Substitutions in a minibinder against shikimate kinase

The target is shikimate kinase from a Lentisphaerota bacterium.

Target sequence: MAKNIVFLGIKHCGKSTQAKLLAQRLQREFLDSDELLVEAYRRQYPEAGSEVSPRLIMQKHGGEFFRQFEAQVIRNFLQDDSGGKVLALGGGVPVNSFLSFEELKQLGVLVYLDVDMETAYRRIAAGGIPPFLAGDDPHGKFQTLFAERTPCYRKLADLHIAVEQEGPAEVLNDLIFDKLRENKLLDI

Starting binder sequence: SKSAYEELAEERKDYVDSGAVTTPEEAEELIEMLEDIKIDLMFDLGFDVSDFDEVIERARELLEALQ

The predicted pose of the binder on its target:
Amino acid sequence: MAKNIVFLGIKHCGKSTQAKLLAQRLQREFLDSDELLVEAYRRQYPEAGSEVSPRLIMQKHGGEFFRQFEAQVIRNFLQDDSGGKVLALGGGVPVNSFLSFEELKQLGVLVYLDVDMETAYRRIAAGGIPPFLAGDDPHGKFQTLFAERTPCYRKLADLHIAVEQEGPAEVLNDLIFDKLRENKLLDI
Amino acid sequence: SKSAYEELAEERKDYVDSGAVTTPEEAEELIEMLEDIKIDLMFDLGFDVSDFDEVIERARELLEALQ
């Protein structure tokens, strides 16, 4: 069975869209780590009742619980997985301190969708400056937060895809497929 | 030296302490905004938000004092 193909990157980088398109193209199952988290939470806390989301889990139990639970979900996935899937990782999974570098590498072929800082900023600010960037230099604040966060994605990735401009999702997906094939990462 | 995350947390703490928030309704809105910021920083960017939890606790103390 081929290794999983796993997408990582910041929020709004297109991980889910590209994972779905690639899964359709390869006739493989698509999974989203946030959905795995929610499904596991519902099984363990069936009385939760209302809609469950990663944000609601974090709000109810706090950040340490969330990261520990997230790590356990990833470990359970690794234990039961037979490969051959296309997975979108939540942006925090690669930096979860309860997961080792080796555990993350075991997920499959890691594809980093590297949206450049300017494009990422435009996407985040499209509806107005978000509260965490408020003040007299939102762009500069984002630049430094982005620079603090993105090196971990580069370090983990088996394949680095530069996403420098807007365009149809299918065009980027063609590029991703071609890069996987050229680097002999598609069926390993 | 301070990381960008630490500077952001310090800026929000200074706002909580600034005296700009004078009603319980304003303090409640501040707490909701700070919770949203915390979630975005942790969930979307993966930062350790323990310093930001302290900022939120100071905002809750402010709310209590205004009631």

All structures and binding outcomes here come from prediction, and none has been measured.

The starting binder serves as the initial template. The first variant carries S50->D, at a helix 3 position with no steady target contact. Predicted affinity is essentially unchanged. The aspartate finds no lasting partner either, which probably explains the indifference, and the template stays.

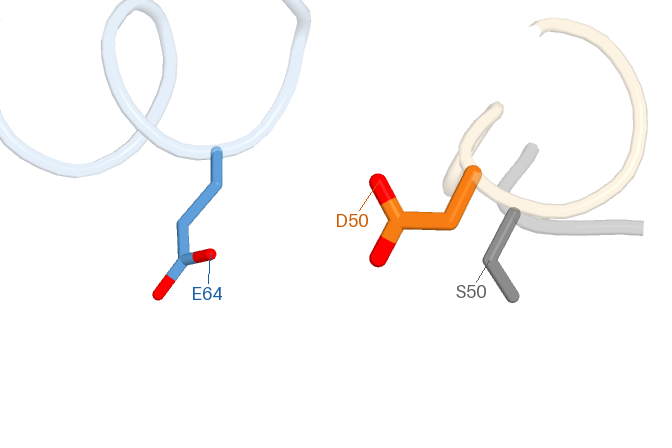
S50->D near target E64, with the old side chain gray, the new one orange and the target blue. Only one of the repeated predictions is pictured each time, with dashes for its possible hydrogen bonds; only those that persist from model to model count as bonds in the text.

S3->D alters a binder loop residue that only grazes target E148. Predicted affinity falls, and the substitution is dropped. The variant has no reliable modelled placement, so repulsion between the new carboxylate and E148 is only a possible cause.

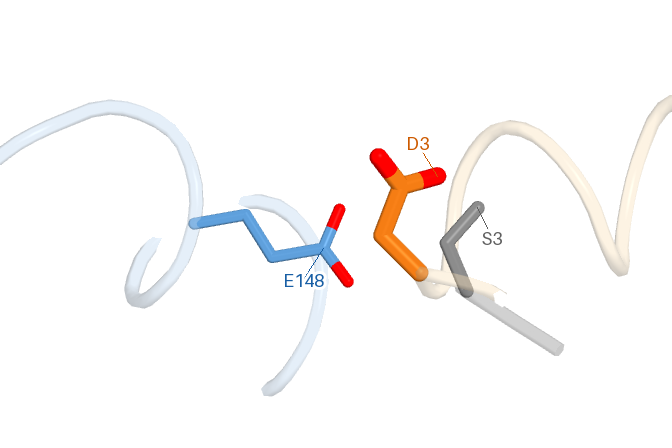
S3->D with target E148.

In binder helix 2, I39 packs against target R55, M58 and Q59. The substitution I39->H is computed to be neutral and is not kept. Histidine rests on the same residues, suggesting that this site accepts a polar ring about as well as a branched hydrocarbon.

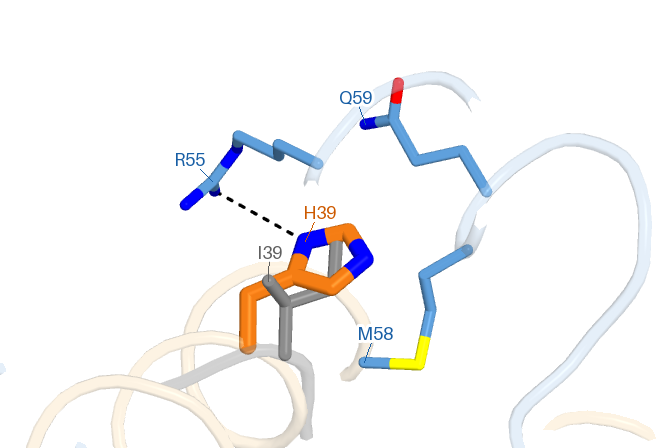
I39->H with target R55, M58 and Q59.

D44->E lengthens a helix 2 side chain that forms salt bridges with target K11 and R55. Predicted affinity holds level, so the template keeps aspartate. Glutamate pairs with K11 and packs against it but gives up R55, apparently an even trade.

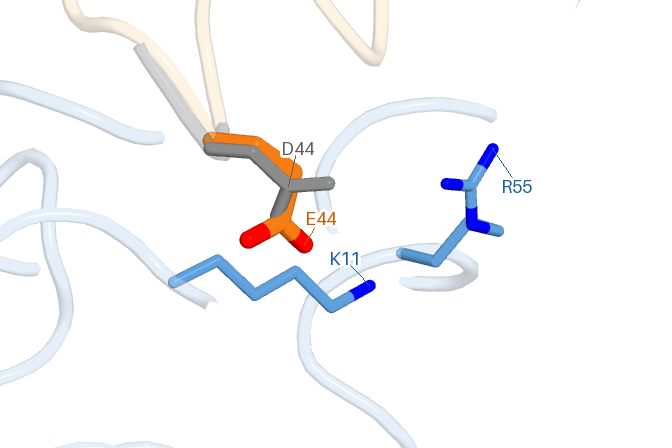
D44->E with target K11 and R55.

Binder M42, also in helix 2, lies against target M58, G63, F66 and R67, with a backbone hydrogen bond to R67. With M42->Y, predicted affinity rises, and this variant becomes the template. Tyrosine still packs on M58, F66 and R67, and reaches target E70 and the backbone of G92, hydrogen bonding to each. Elsewhere, binder G46 gains a backbone hydrogen bond to target R149, and binder D53 a salt bridge with R67. A ring tipped with a hydroxyl seems well suited to a site with nonpolar walls and polar groups beyond them.

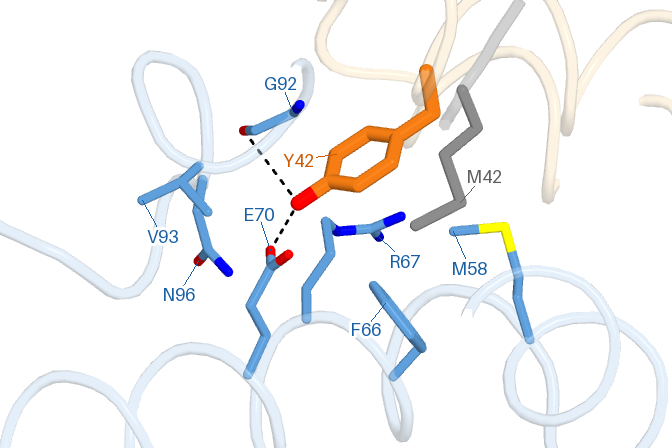
M42->Y with target M58, F66, R67, E70, G92, V93 and N96.

F47->Y adds a hydroxyl to a binder loop residue that packs on target L145, E148 and R149. The variant is expected to bind about as well as the template and is set aside. Tyrosine hydrogen bonds to E148 and the L145 backbone while packing on L145 and R149. These bonds may only repay the cost of stripping water from the polar groups.

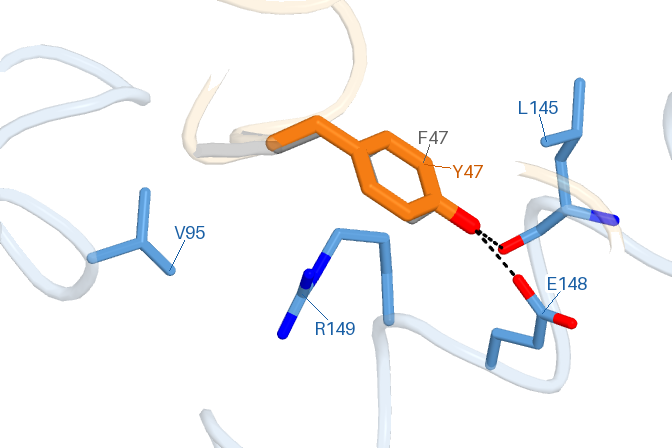
F47->Y with target V95, L145, E148 and R149.

L41->E puts a charge in helix 2 where the binder's leucine rests on target F132. This is computed to be strongly unfavorable, and leucine stays. The prediction gives no trustworthy binding arrangement to inspect, but burying a carboxylate against an aromatic ring would plausibly be costly.

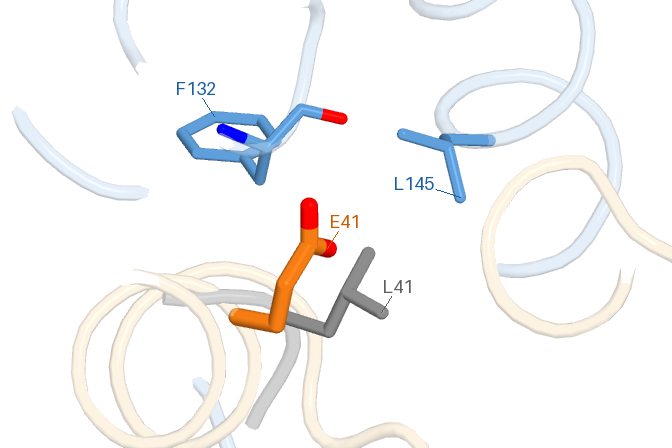
L41->E with target F132 and L145.

Y42->F removes the hydroxyl from the binder tyrosine that hydrogen bonds to target E70 and G92. Predicted affinity barely moves, and the template is retained. Phenylalanine makes the contacts that methionine originally did. Binder D40 and D44 lose their salt bridges with target R55, while binder E11 pairs with target K141 and binder R12 bonds to the target P131 backbone. Those gains may mask the losses.

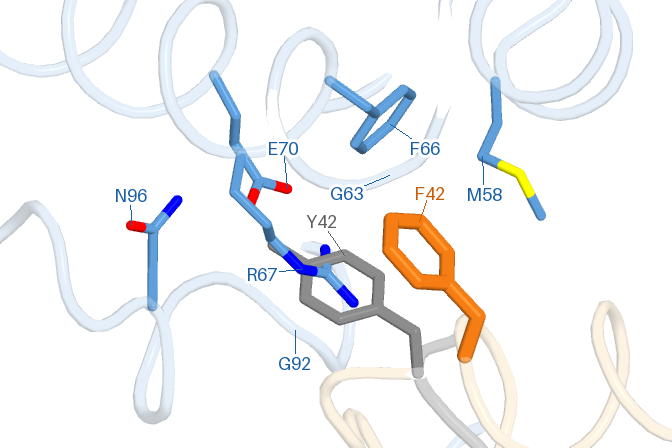
Y42->F with target M58, G63, F66, R67, E70, G92 and N96.

Binder I37, in helix 2, packs on target P131 and F132. I37->Q makes no appreciable difference to predicted affinity and is not carried forward. Glutamine covers the same residues, so the position may be exposed enough to tolerate an amide. Nearby contacts shuffle, with binder V49 reaching target M58 and binder Y42 losing its bond to target G92.

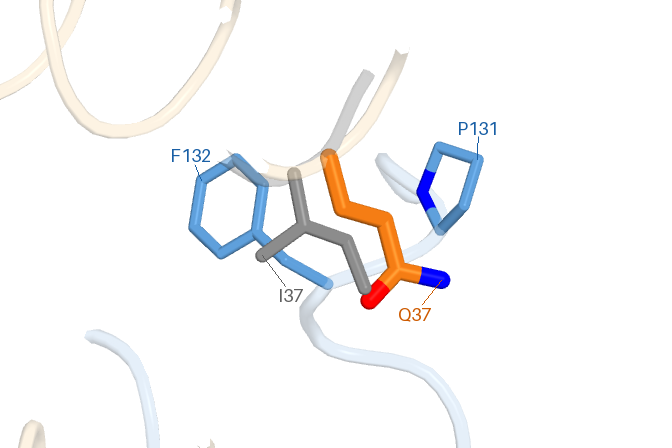
I37->Q with target P131 and F132.

I39->M places an unbranched side chain where the binder's isoleucine touches target R55, M58 and Q59. The substitution is predicted to stabilize the complex and joins Y42 in the template. The contacts do not explain the gain, since methionine packs only on R55 and binder L45 loses touch with target F142. Methionine's flexibility, or its greater preference for a helix, might contribute.

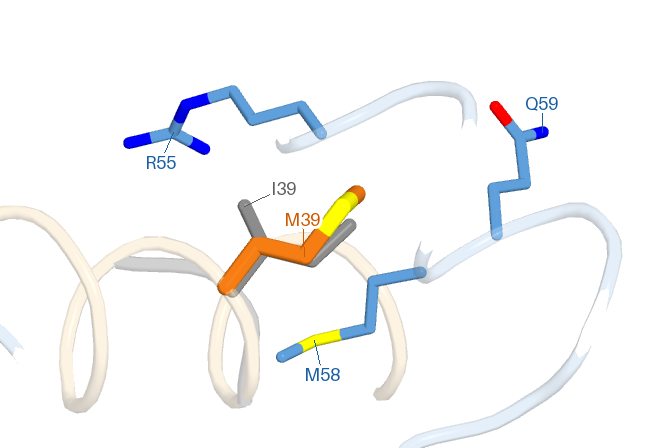
I39->M with target R55, M58 and Q59.

L45->F enlarges a helix 2 residue that packs on target F132. Predicted affinity is lower, so the template keeps leucine. The ring meets target I124 and F142 instead of F132, suggesting that it is too bulky or rigid to sit where leucine does.

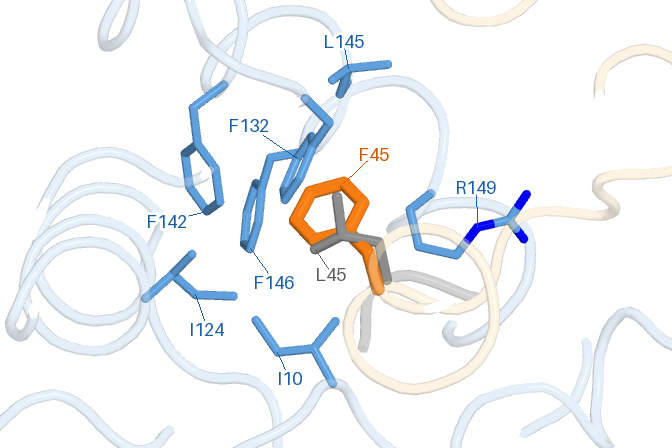
L45->F with target I10, I124, F132, F142, L145, F146 and R149.

F47->W tests a larger ring against target L145, E148 and R149, the neighbors of the binder's phenylalanine. The computed effect is negligible, and the substitution is left out. Tryptophan packs on the same residues. Taken with the tyrosine variant, this suggests that the surface accommodates various aromatic rings without rewarding extra size.

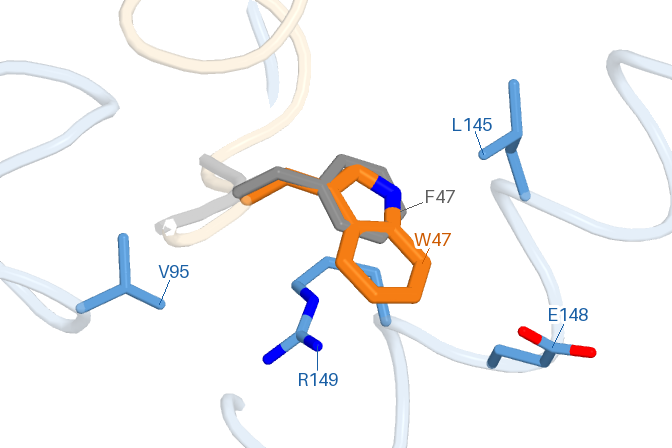
F47->W with target V95, L145, E148 and R149.

Y42->E swaps an acid for the binder ring that lies against target M58, F66, R67, E70 and G92. The variant is expected to be a weaker binder and is discarded. Glutamate forms a salt bridge with R67 but retains packing only on M58. The ion pair probably cannot make up for the lost ring and hydrogen bonds, and the negative charge of E70 may add a penalty.

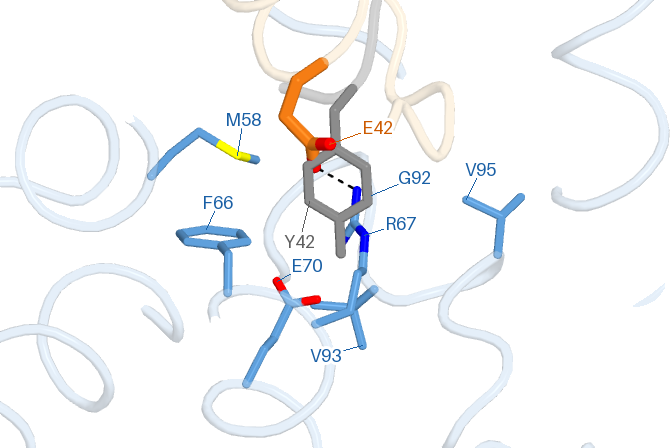
Y42->E with target M58, F66, R67, E70, G92, V93 and V95.

Y42->F is tried again, now on the template containing M39, removing the hydroxyl at the position that bonds to target E70 and G92. Predicted affinity falls, and tyrosine stays. Phenylalanine sits as it did before, but binder L8 and L41 lose their packing on target F132, binder D40 again loses target R55, and the earlier gains at binder E11 and R12 do not recur. The hydroxyl's value therefore seems to depend on how the rest of the interface adjusts.

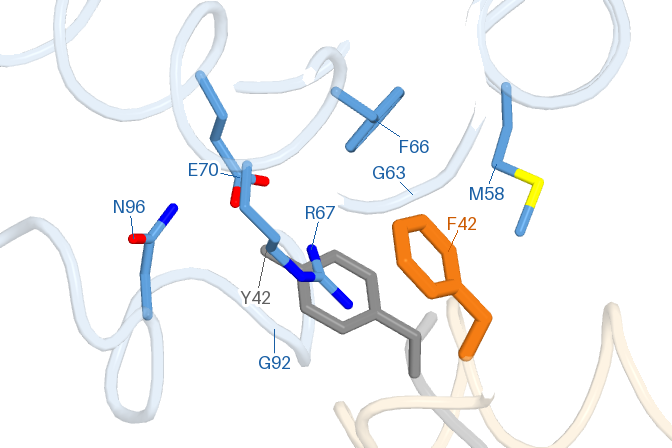
Y42->F with target M58, G63, F66, R67, E70, G92 and N96.

M33->Q changes a helix 2 residue that just brushes target P131. Predicted affinity is about the same, leaving the template as it is. Glutamine makes no persistent target contact, and there was probably little to lose at this edge of the interface.

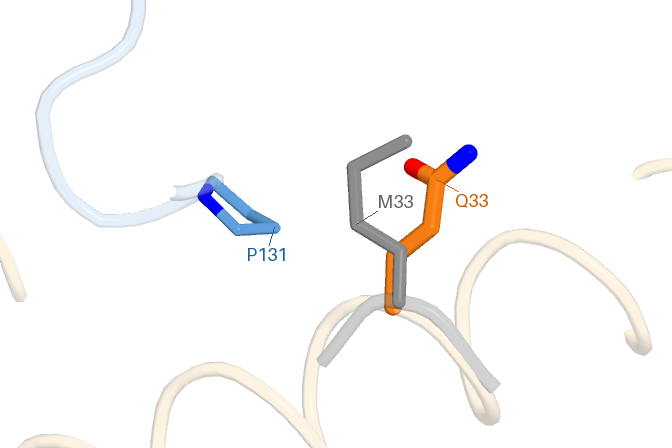
M33->Q with target P131.

Binder K38, in helix 2, packs on target M58 without forming a salt bridge. K38->M is computed to be favorable and enters the template. Methionine packs on target M58 and G63. In addition, binder M39 regains contact with M58, and binder Y42 packs on target V95 and hydrogen bonds to target N96. Methionine likely preserves the useful nonpolar stretch of lysine while shedding an unpaired charge.

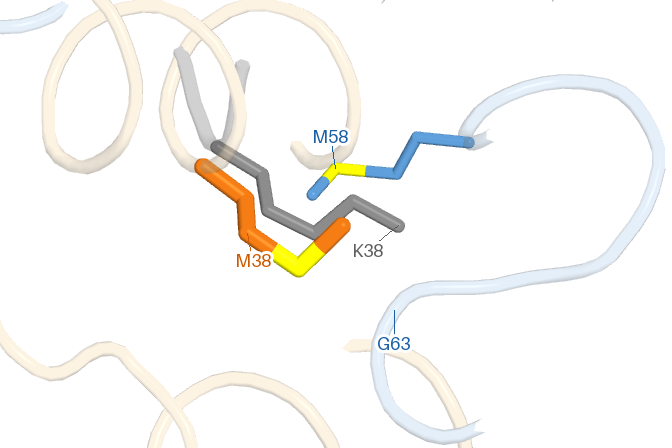
K38->M with target M58 and G63.

The best design overall carries K38->M/I39->M/M42->Y. Its predicted affinity is far higher than that of the starting binder, and its interface is modelled with confidence.

Final binder sequence: SKSAYEELAEERKDYVDSGAVTTPEEAEELIEMLEDIMMDLYFDLGFDVSDFDEVIERARELLEALQ

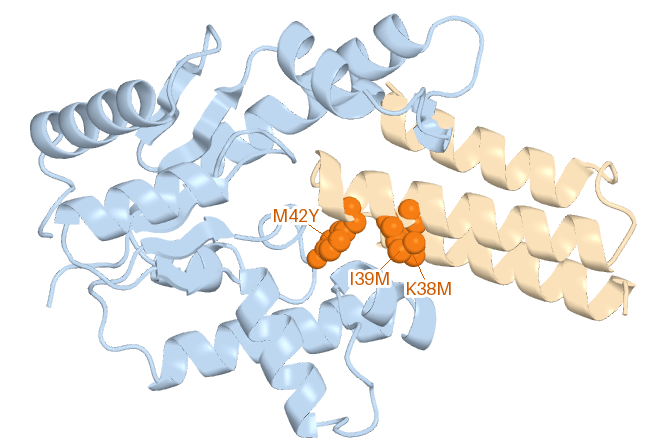
The final complex, with the target pale blue, the binder pale orange and the substituted side chains as orange spheres.

The predictions favor a binder whose helix 2 carries most of the interface. Binder position 42 does best with tyrosine, which packs on target M58, F66 and R67 and hydrogen bonds to E70, G92 and N96. Methionines at binder positions 38 and 39 suit the surface around target M58 and R55, where binder F43 also packs. Facing target F132, leucine is preferred at binder positions 41 and 45, while position 37 tolerates glutamine.

Around this core, acids at binder positions 40, 44 and 53 complement target R55, K11 and R67. Any of the aromatic rings tried at binder position 47 serves against target L145 and R149, and binder A4 and Y5 form backbone hydrogen bonds with target E148. The predictions argue against an acid at binder positions 3, 42 and especially 41, and against phenylalanine at 45. They also argue for keeping the hydroxyl of Y42, whose removal is neutral in one template and unfavorable in another.